Interface review of an antibody Fv against a DUF2845 domain-containing protein

The Fv covered a mostly helical patch, edged by a loop and strands, on a DUF2845 domain-containing protein from Gammaproteobacteria. All structures and binding outcomes here were computed, not measured.

Target: MMKTTLLAALLLLASLAQASSTLRCGSELISLGDSAWEVLRKCGEPVNQSQLGLKLQRDEYGLRYDVGVEEWIYGPRNGMYHILRFEGGRLRDIRSERNL

Starting design: VH: EVQLVQSGAEVKKPGESLKISCKGSGYTFTNYLIGWVRQMPGKGLEWMGIIFLSESLLRYSPSFQGQVTISADKSITTAYLQWSSLKASDTAMYYCARRPSTIDDPSKWLWGQGTLVTVSS VL: DIVMTQTPLSSPVTLGQPASISCRSSQSLVFSESKNGLSWLQQRPGQPPRLLIYEASNRASGVPDRFSGSGAGTDFTLKISRVEAEDVGVYYCMQDRELPVTFGGGTKVEIK

The predicted pose of the binder on its target:
Amino acid sequence: MMKTTLLAALLLLASLAQASSTLRCGSELISLGDSAWEVLRKCGEPVNQSQLGLKLQRDEYGLRYDVGVEEWIYGPRNGMYHILRFEGGRLRDIRSERNL
Amino acid sequence: EVQLVQSGAEVKKPGESLKISCKGSGYTFTNYLIGWVRQMPGKGLEWMGIIFLSESLLRYSPSFQGQVTISADKSITTAYLQWSSLKASDTAMYYCARRPSTIDDPSKWLWGQGTLVTVSS
Amino acid sequence: DIVMTQTPLSSPVTLGQPASISCRSSQSLVFSESKNGLSWLQQRPGQPPRLLIYEASNRASGVPDRFSGSGAGTDFTLKISRVEAEDVGVYYCMQDRELPVTFGGGTKVEIK
């Protein structure tokens, strides 16, 4: 049981190791913090776009507020899908996966 | 050849609804964005919002959010601008414009001929 | 929002003489190496806007070579080397570096 749990944890860590702070779209590069418009102009229309709902956050004064969360999927290109998560219209996460 | 053809001029009364159209034709590759622009009589250009024909992206200018509805029908390559209740202050020329969605395609905006909307009692 | 400030407001020009129109943005319009999200539009009296210059310096198809665009970042210029009667109209700069798309206030070019 412990060895099986450790192997499963290692496999999950391996899949998370495909996260990155940038993605190349043709001759252009997108980065975390970029606006959704900038990503659209550099990478074009995604193959899928989903609204994932709202995310509760706190500002530096402890006030709660909501931001919208979107997920855009690009690919497949060379067998890879690129999954982009936007929070409040800003790119916050880039993952690359072989399977969705 | 790529063209944008807008629906004809409209004369309306305050409180009436209206839906105007912008139909593209000709070009068959790459994704396109359709923007709507208002020009009030004797004034400059104001961006209202932008949409993919697939509706995967729709963004309004803050000044127009909740004031109009932008929509599209990809099957007939048409974008729409509509009001649920027109005001006299909506009297203007309305243009659609389109560009390719990616930087690898040049940022070449193509403009429609305009639709004059007149709202008066 | 990116504010586009366009000068002059009006440019009366003797036929055959040059005209120069300035556009400044409140933020950089660079969106990739060497590319700027800046276009110049011409609107002749009673006509829709027409693309003249895209990405700051490239002439659109069918635009005469007397029109040229220059600049980068926050400062841009449209020049007409020799104004002709058909050049009468209002000229706008337009940025699409960020949403919302914003326009300069326009420059009316007219023959004096």
């Amino acid at each position: 049981m412990m060895k099986t749990t450790l192997l499963a944890a290692l496999l999950l860590l391996a899949s998370l190791a495909q996260a990155s702070s940038t993605l190349r779209c043709g001759s252009e590069l997108i980065s975390l913090g970029d606006s959704a418009w900038e990503v659209l102009r550099k990478c074009g229309e995604p193959v899928n776009q989903s609204q994932l709902g709202l995310k509760l956050q706190r500002d530096e004064y402890g006030l709660r507020y909501d931001v919208g969360v979107e997920e855009w999927i690009y690919g497949p290109r060379n067998g890879m899908y690129h999954i982009l998560r936007f929070e409040g219209g800003r790119l916050r996460d880039i993952r690359s996966e072989r399977n969705l | 050849e790529v063209q944008l053809v807008q629906s004809g001029a409209e004369v309306k009364k305050p409180g009436e609804s209206l839906k105007i159209s912008c139909k593209g034709s000709g070009y068959t590759f790459t994704n396109y964005l359709i923007g709507w622009v208002r020009q009030m009589p004797g004034k400059g250009l104001e961006w209202m919002g932008i949409i993919f024909l697939s509706e995967s992206l729709l963004r309004y200018s803050p000044s127009f959010q909740g004031q109009v509805t932008i929509s599209a029908d990809k099957s007939i390559t048409t974008a729409y601008l509509q009001w649920s209740s027109l005001k006299a202050s909506d009297t203007a020329m309305y243009y659609c414009a389109r560009r390719p969605s990616t930087i690898d395609d040049p940022s070449k905006w193509l403009w429609g001929q305009g639709t004059l909307v007149t709202v008066s009692s | 929002d990116i504010v586009m400030t366009q000068t002059p407001l009006s440019s009366p020009v003797t036929l055959g003489q040059p005209a120069s129109i300035s556009c400044r943005s409140s933020q950089s319009l660079v969106f990739s190496e060497s590319k700027n999200g800046l276009s110049w539009l011409q609107q002749r009296p009673g006509q829709p806007p027409r693309l003249l210059i895209y990405e700051a310096s490239n002439r659109a198809s069918g635009v005469p070579d007397r029109f040229s665009g220059s600049g980068a970042g926050t400062d841009f210029t449209l020049k007409i080397s020799r104004v002709e009667a058909e050049d009468v109209g209002v000229y706008y700069c337009m940025q699409d570096r960020e949403l919302p798309v914003t326009f300069g206030g326009g420059t009316k070019v007219e023959i004096k």

Trp37, Leu40 and Arg41 formed the helical face, flanked by Glu45 in the loop and Glu28 and Glu70 on strands. Binder residues are marked VH or VL, and all others belong to the target. Numbering is sequential along each chain.

The first variant combined VH F52S in CDR-H2 with VH S101I in CDR-H3, and its predicted grip was far tighter than the starting design's. VH Ile101 took over the packing against Leu40 and Glu45 that VH Phe52 had supplied, and VH Ser56 settled against Pro46. The mutations may have cooperated, one making room for the other. Both were carried forward.

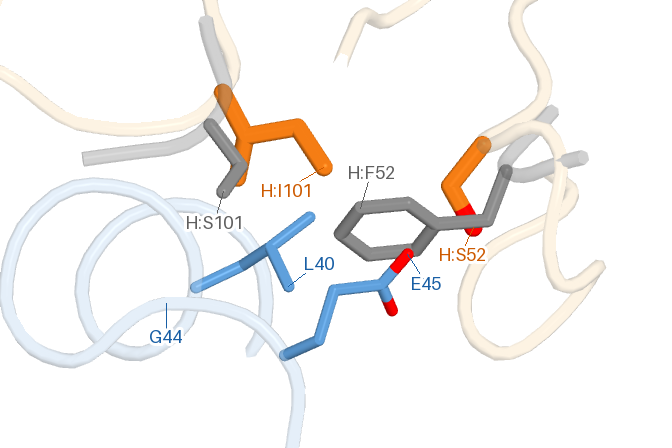
VH S101I and F52S near Leu40, Gly44 and Glu45, with old side chains gray, new ones orange and target residues blue. Throughout, dashed lines are the polar contacts of just the one model drawn; the discussion ignores those that don't recur across predictions.

VH I101S with VH T102S made the modelled hold far looser. The packing against Leu40 and Glu45 disappeared, whereas VH Thr102 had only grazed the target. With serines at both VH 52 and 101, this patch was probably underfilled, although VH Leu33 now reached Leu40.

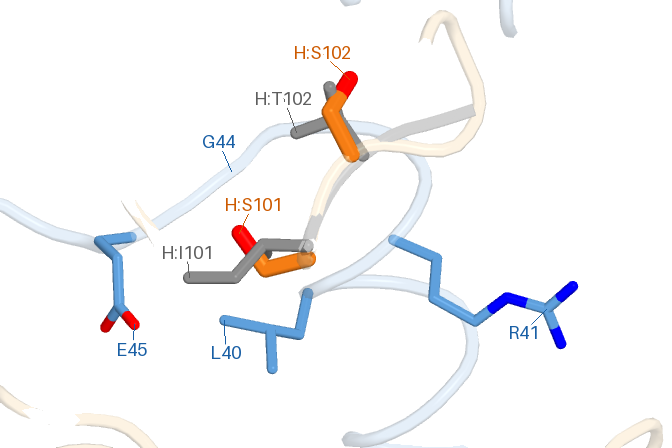
VH I101S and T102S near Leu40, Arg41, Gly44 and Glu45.

According to the prediction, VH S107T with VL D96P made the binder far worse at holding the target, and no reliable pose emerged. VL Asp96 in CDR-L3 had hydrogen-bonded through its backbone to Trp37 and Arg41, while VH Ser107 only brushed Arg41. Proline may have distorted that backbone.

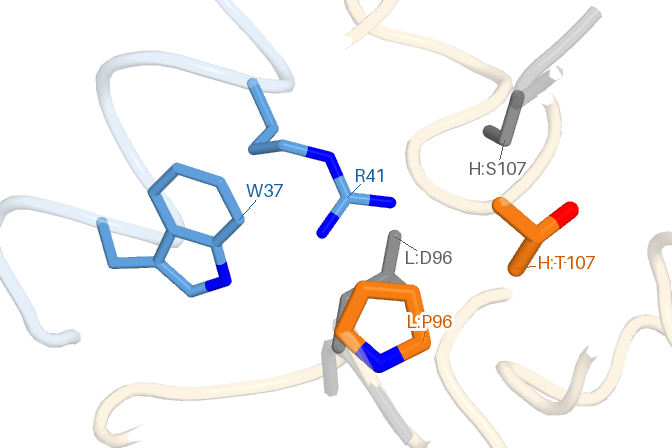
VL D96P and VH S107T, laid onto the earlier pose, near Trp37 and Arg41.

Carrying VH S54A and VL G37L, the Fv was predicted to bind more strongly than the best design so far. VH Ala54 replaced serine's hydrogen bond to Glu45 with a backbone bond and packing, and VH Ser52 also bonded to Glu45. VH Ile101 gained contact with Gly44 and a backbone bond to Arg41, which VL Leu37 in CDR-L1 only skimmed. A closer fit around the target loop may explain the gain. Both mutations were kept.

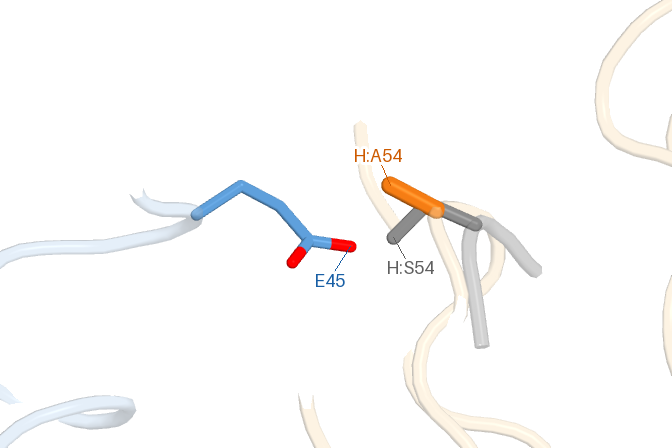
VH S54A beside Glu45.

The variant with VH L57F, I101S, T102S and D104Y had a far looser computed grip and could not be placed reliably. It removed the acidic VH Asp104 from beside Glu28, but also the isoleucine covering Leu40, Gly44 and Glu45. That loss was a plausible cause, though four simultaneous mutations left it uncertain.

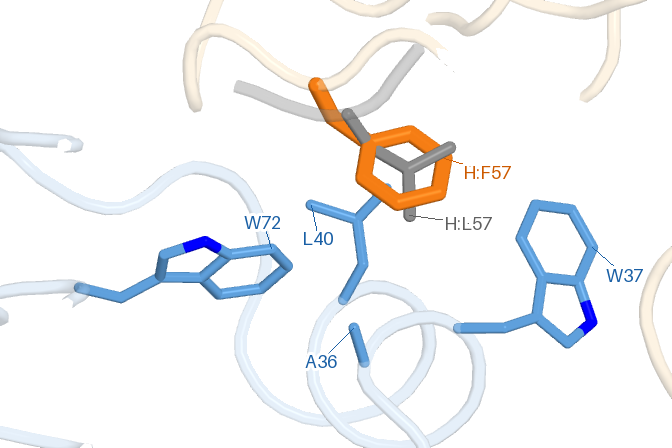
VH L57F, laid onto the earlier pose, near Ala36, Trp37, Leu40 and Trp72.

Pairing VH L33Y in CDR-H1 with VL S32A in CDR-L1 greatly loosened the predicted hold. Tyrosine reached Leu40 as well as Trp37, but alanine lacked the hydroxyl that had bonded to Glu28. The VH Ala54 backbone bond to Glu45 and the VL Asp96 salt bridge to Arg41 also went, perhaps because the larger ring shifted the fit.

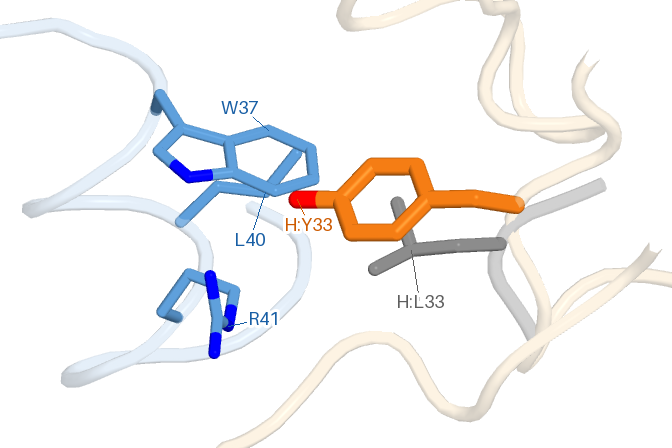
VH L33Y near Trp37, Leu40 and Arg41.

In the prediction, VH L53P, A54N, L57F and T102G made the binder better at holding the target. VH Asn54 kept alanine's contacts and added hydrogen bonds to Glu45 and the Pro46 backbone, as suits an amide. VH Phe57 lay against Ala36, Trp37, Leu40 and Trp72 as leucine had, possibly filling that hydrophobic patch better. VH Pro53 and VH Gly102 hardly met the target. VH Ser56 lost its bond to Glu45, and VH Ile101 its bond to Arg41 and packing against Gly44. All four mutations were carried forward.

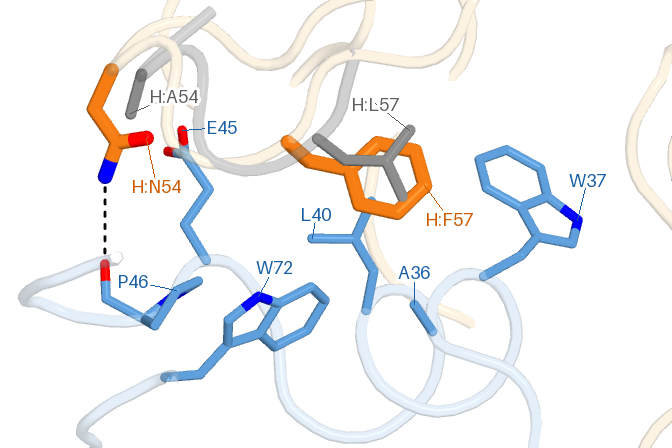
VH L57F and A54N near Ala36, Trp37, Leu40, Glu45, Pro46 and Trp72.

With VH R99Y and VL E98Q, the Fv was expected to be a far weaker binder than the best design so far. Tyrosine replaced the like-charge pairing between VH Arg99 and Arg41 with a hydrogen bond and packing, but gave up contact with Trp37. VL 98 stayed peripheral. The loss of the VL Arg97 backbone bond to Trp37 and of CDR-H2 contacts with Pro46 may have outweighed the charge relief.

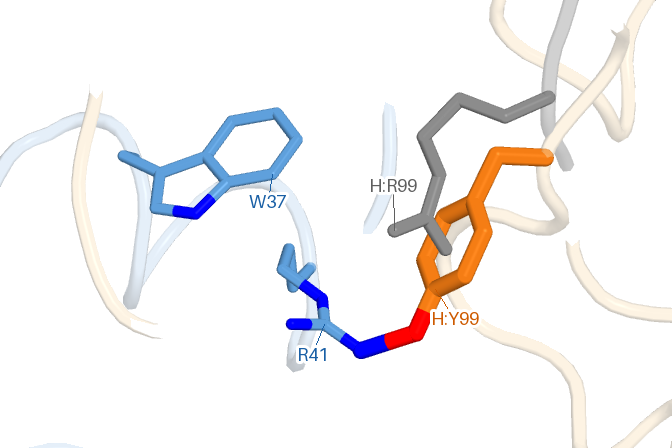
VH R99Y near Trp37 and Arg41.

The modelled grip of the variant with VH S56W, R99E and I103Y plus VL L99I was far looser. Tryptophan spread across Leu40, Glu45, Pro46, Gln49 and Trp72, and glutamate formed a salt bridge with Arg41. However, VH 103 lost its backbone bond to Arg41, and VH Ser52 and VH Asn54 lost bonds to Glu45. The added bulk may have pushed these polar partners apart.

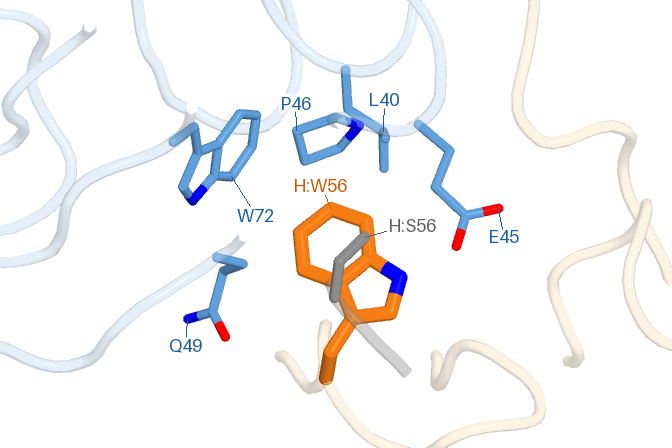
VH S56W near Leu40, Glu45, Pro46, Gln49 and Trp72.

The computed effect of VH P53L with VH I103N was a looser hold. Asparagine traded isoleucine's packing against Glu28 for a hydrogen bond and retained the backbone bond to Arg41. VH Leu53 made no lasting contact, and its neighbours lost bonds to Glu45. A new bond from VH Asn31 to Glu45 apparently did not compensate.

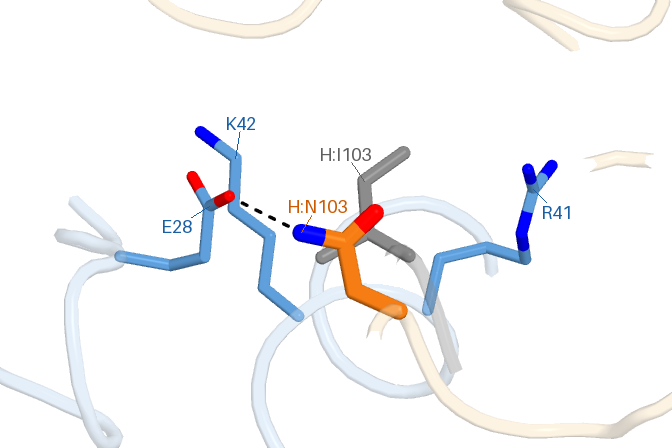
VH I103N near Glu28, Arg41 and Lys42.

According to the prediction, VH P53N with VL R97L left the binder far worse at holding the target. Neither position changed its own contacts, but VH Asn54 lost its backbone bond to Glu45 and its bond to Pro46. Proline may have held CDR-H2 in shape, although the contacts did not clearly explain so large a drop.

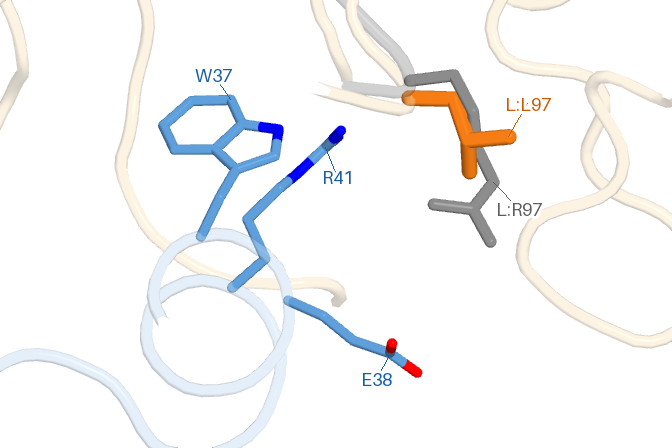
VL R97L near Trp37, Glu38 and Arg41.

Carrying VH L33T and S56R, the Fv was predicted to bind more weakly. The shorter threonine gave up leucine's packing against Trp37 and Leu40. Arginine reached Val47 and Gln49, while VH Ser52 and VH Asn54 again lost bonds to Glu45. Contacts at the rim seemed a poor exchange for central ones.

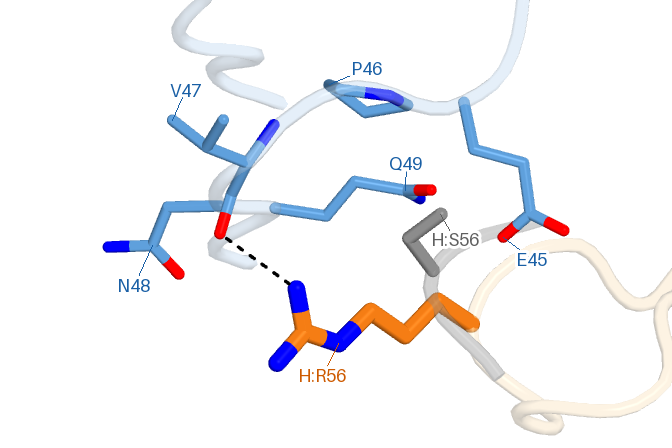
VH S56R near Glu45, Pro46, Val47, Asn48 and Gln49.

The variant with VH S56G and R59K plus VL D96P and L99R had a far looser predicted grip and no dependable pose. The replaced residues had engaged Pro46, Glu70, Trp37 and Arg41. Proline at VL 96 was again a suspect, as was arginine where VL Leu99 had rested against Trp37.

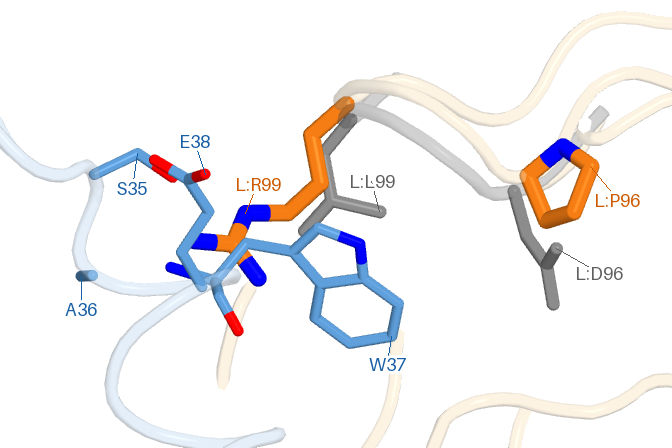
VL L99R and D96P, laid onto the earlier pose, near Ser35, Ala36, Trp37 and Glu38.

VH S56G with VH F57L loosened the modelled hold. Leucine met the same residues as phenylalanine, but Pro46 lost both its packing with VH 56 and its bond from VH Asn54. A more flexible loop or a less well filled hydrophobic patch could account for this.

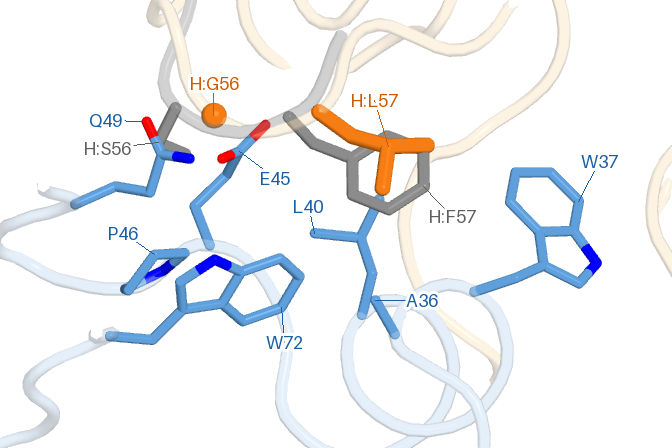
VH F57L and S56G near Ala36, Trp37, Leu40, Glu45, Pro46, Gln49 and Trp72.

In the prediction, VH S107D with VL L99I made the binder no better or worse at holding the target. VH 107 still made no steady contact, and isoleucine lay against Trp37 as leucine had, consistent with their similar size and chemistry. Neither mutation was kept.

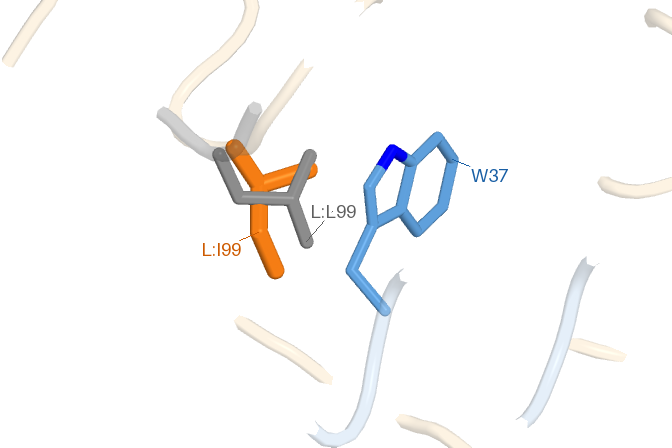
VL L99I beside Trp37.

With VH S56R, F57I and G102N plus VL L99Y, the Fv was expected to be a weaker binder than the best design so far. Arginine added contacts with Val47, tyrosine stayed against Trp37, and asparagine only grazed Arg41. VH Ile57 gained Pro46 but no longer reached Ala36 or Trp37, which may have been the main cost.

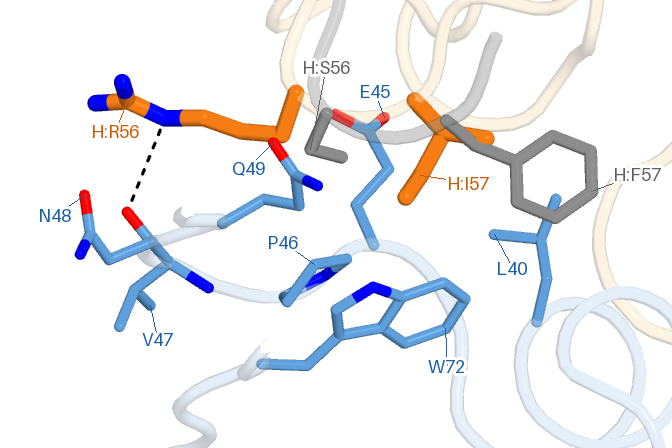
VH F57I and S56R near Leu40, Glu45, Pro46, Val47, Asn48, Gln49 and Trp72.

The variant with VH I101S and VL D96S had a far looser computed grip. VL Ser96 preserved the backbone bonds to Trp37 and Arg41, though VL Arg97 lost its own to Trp37. VH Ser101 lost the packing against Leu40 and Glu45, again suggesting a need for a larger nonpolar side chain there.

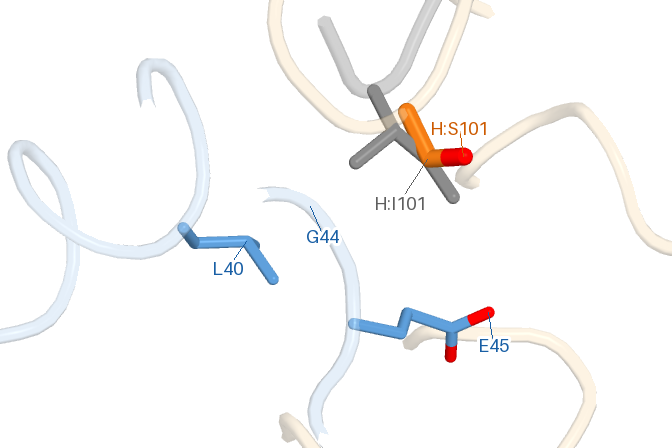
VH I101S near Leu40, Gly44 and Glu45.

The best design overall carried VH F52S, L53P, S54N, L57F, S101I and T102G with VL G37L. Its interface was modelled with confidence, and its predicted binding was far stronger than the starting design's.

Final design: VH: EVQLVQSGAEVKKPGESLKISCKGSGYTFTNYLIGWVRQMPGKGLEWMGIISPNESFLRYSPSFQGQVTISADKSITTAYLQWSSLKASDTAMYYCARRPIGIDDPSKWLWGQGTLVTVSS VL: DIVMTQTPLSSPVTLGQPASISCRSSQSLVFSESKNLLSWLQQRPGQPPRLLIYEASNRASGVPDRFSGSGAGTDFTLKISRVEAEDVGVYYCMQDRELPVTFGGGTKVEIK

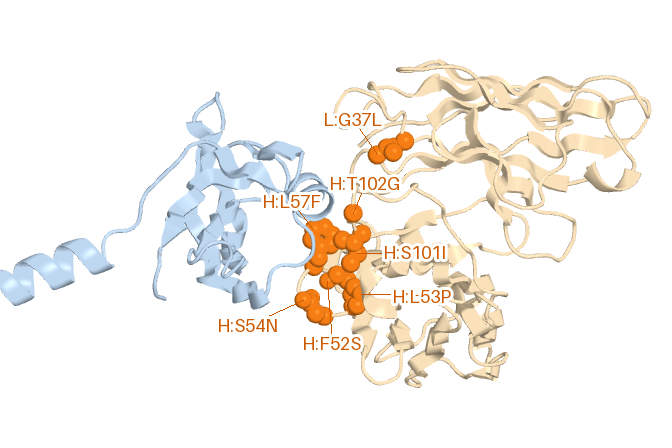
The whole final complex, with the target pale blue, the binder pale orange and side chains that differ from the start as orange spheres.

Every variant combined mutations, so the roles of single positions remain inferences. The predictions favored nonpolar cover over Trp37 and Leg40, from VH Leu33, Ile50, Phe57 and Ile101 and from leucine or isoleucine at VL 99. At Glu45 and Pro46 they favored the compact polar side chains of VH Ser52, Asn54 and Ser56, with proline at VH 53. Backbone bonds from VL 96, VL 97 and VH 103 held the helical face, while VH Arg59 paired with Glu70 and VL Ser32 bonded to Glu28. The predictions went against variants with serine in place of VH Ile101, proline at VL 96, glycine or bulky residues at VH 56, or replacements for VH Arg99, even those offering Arg41 a seemingly better partner.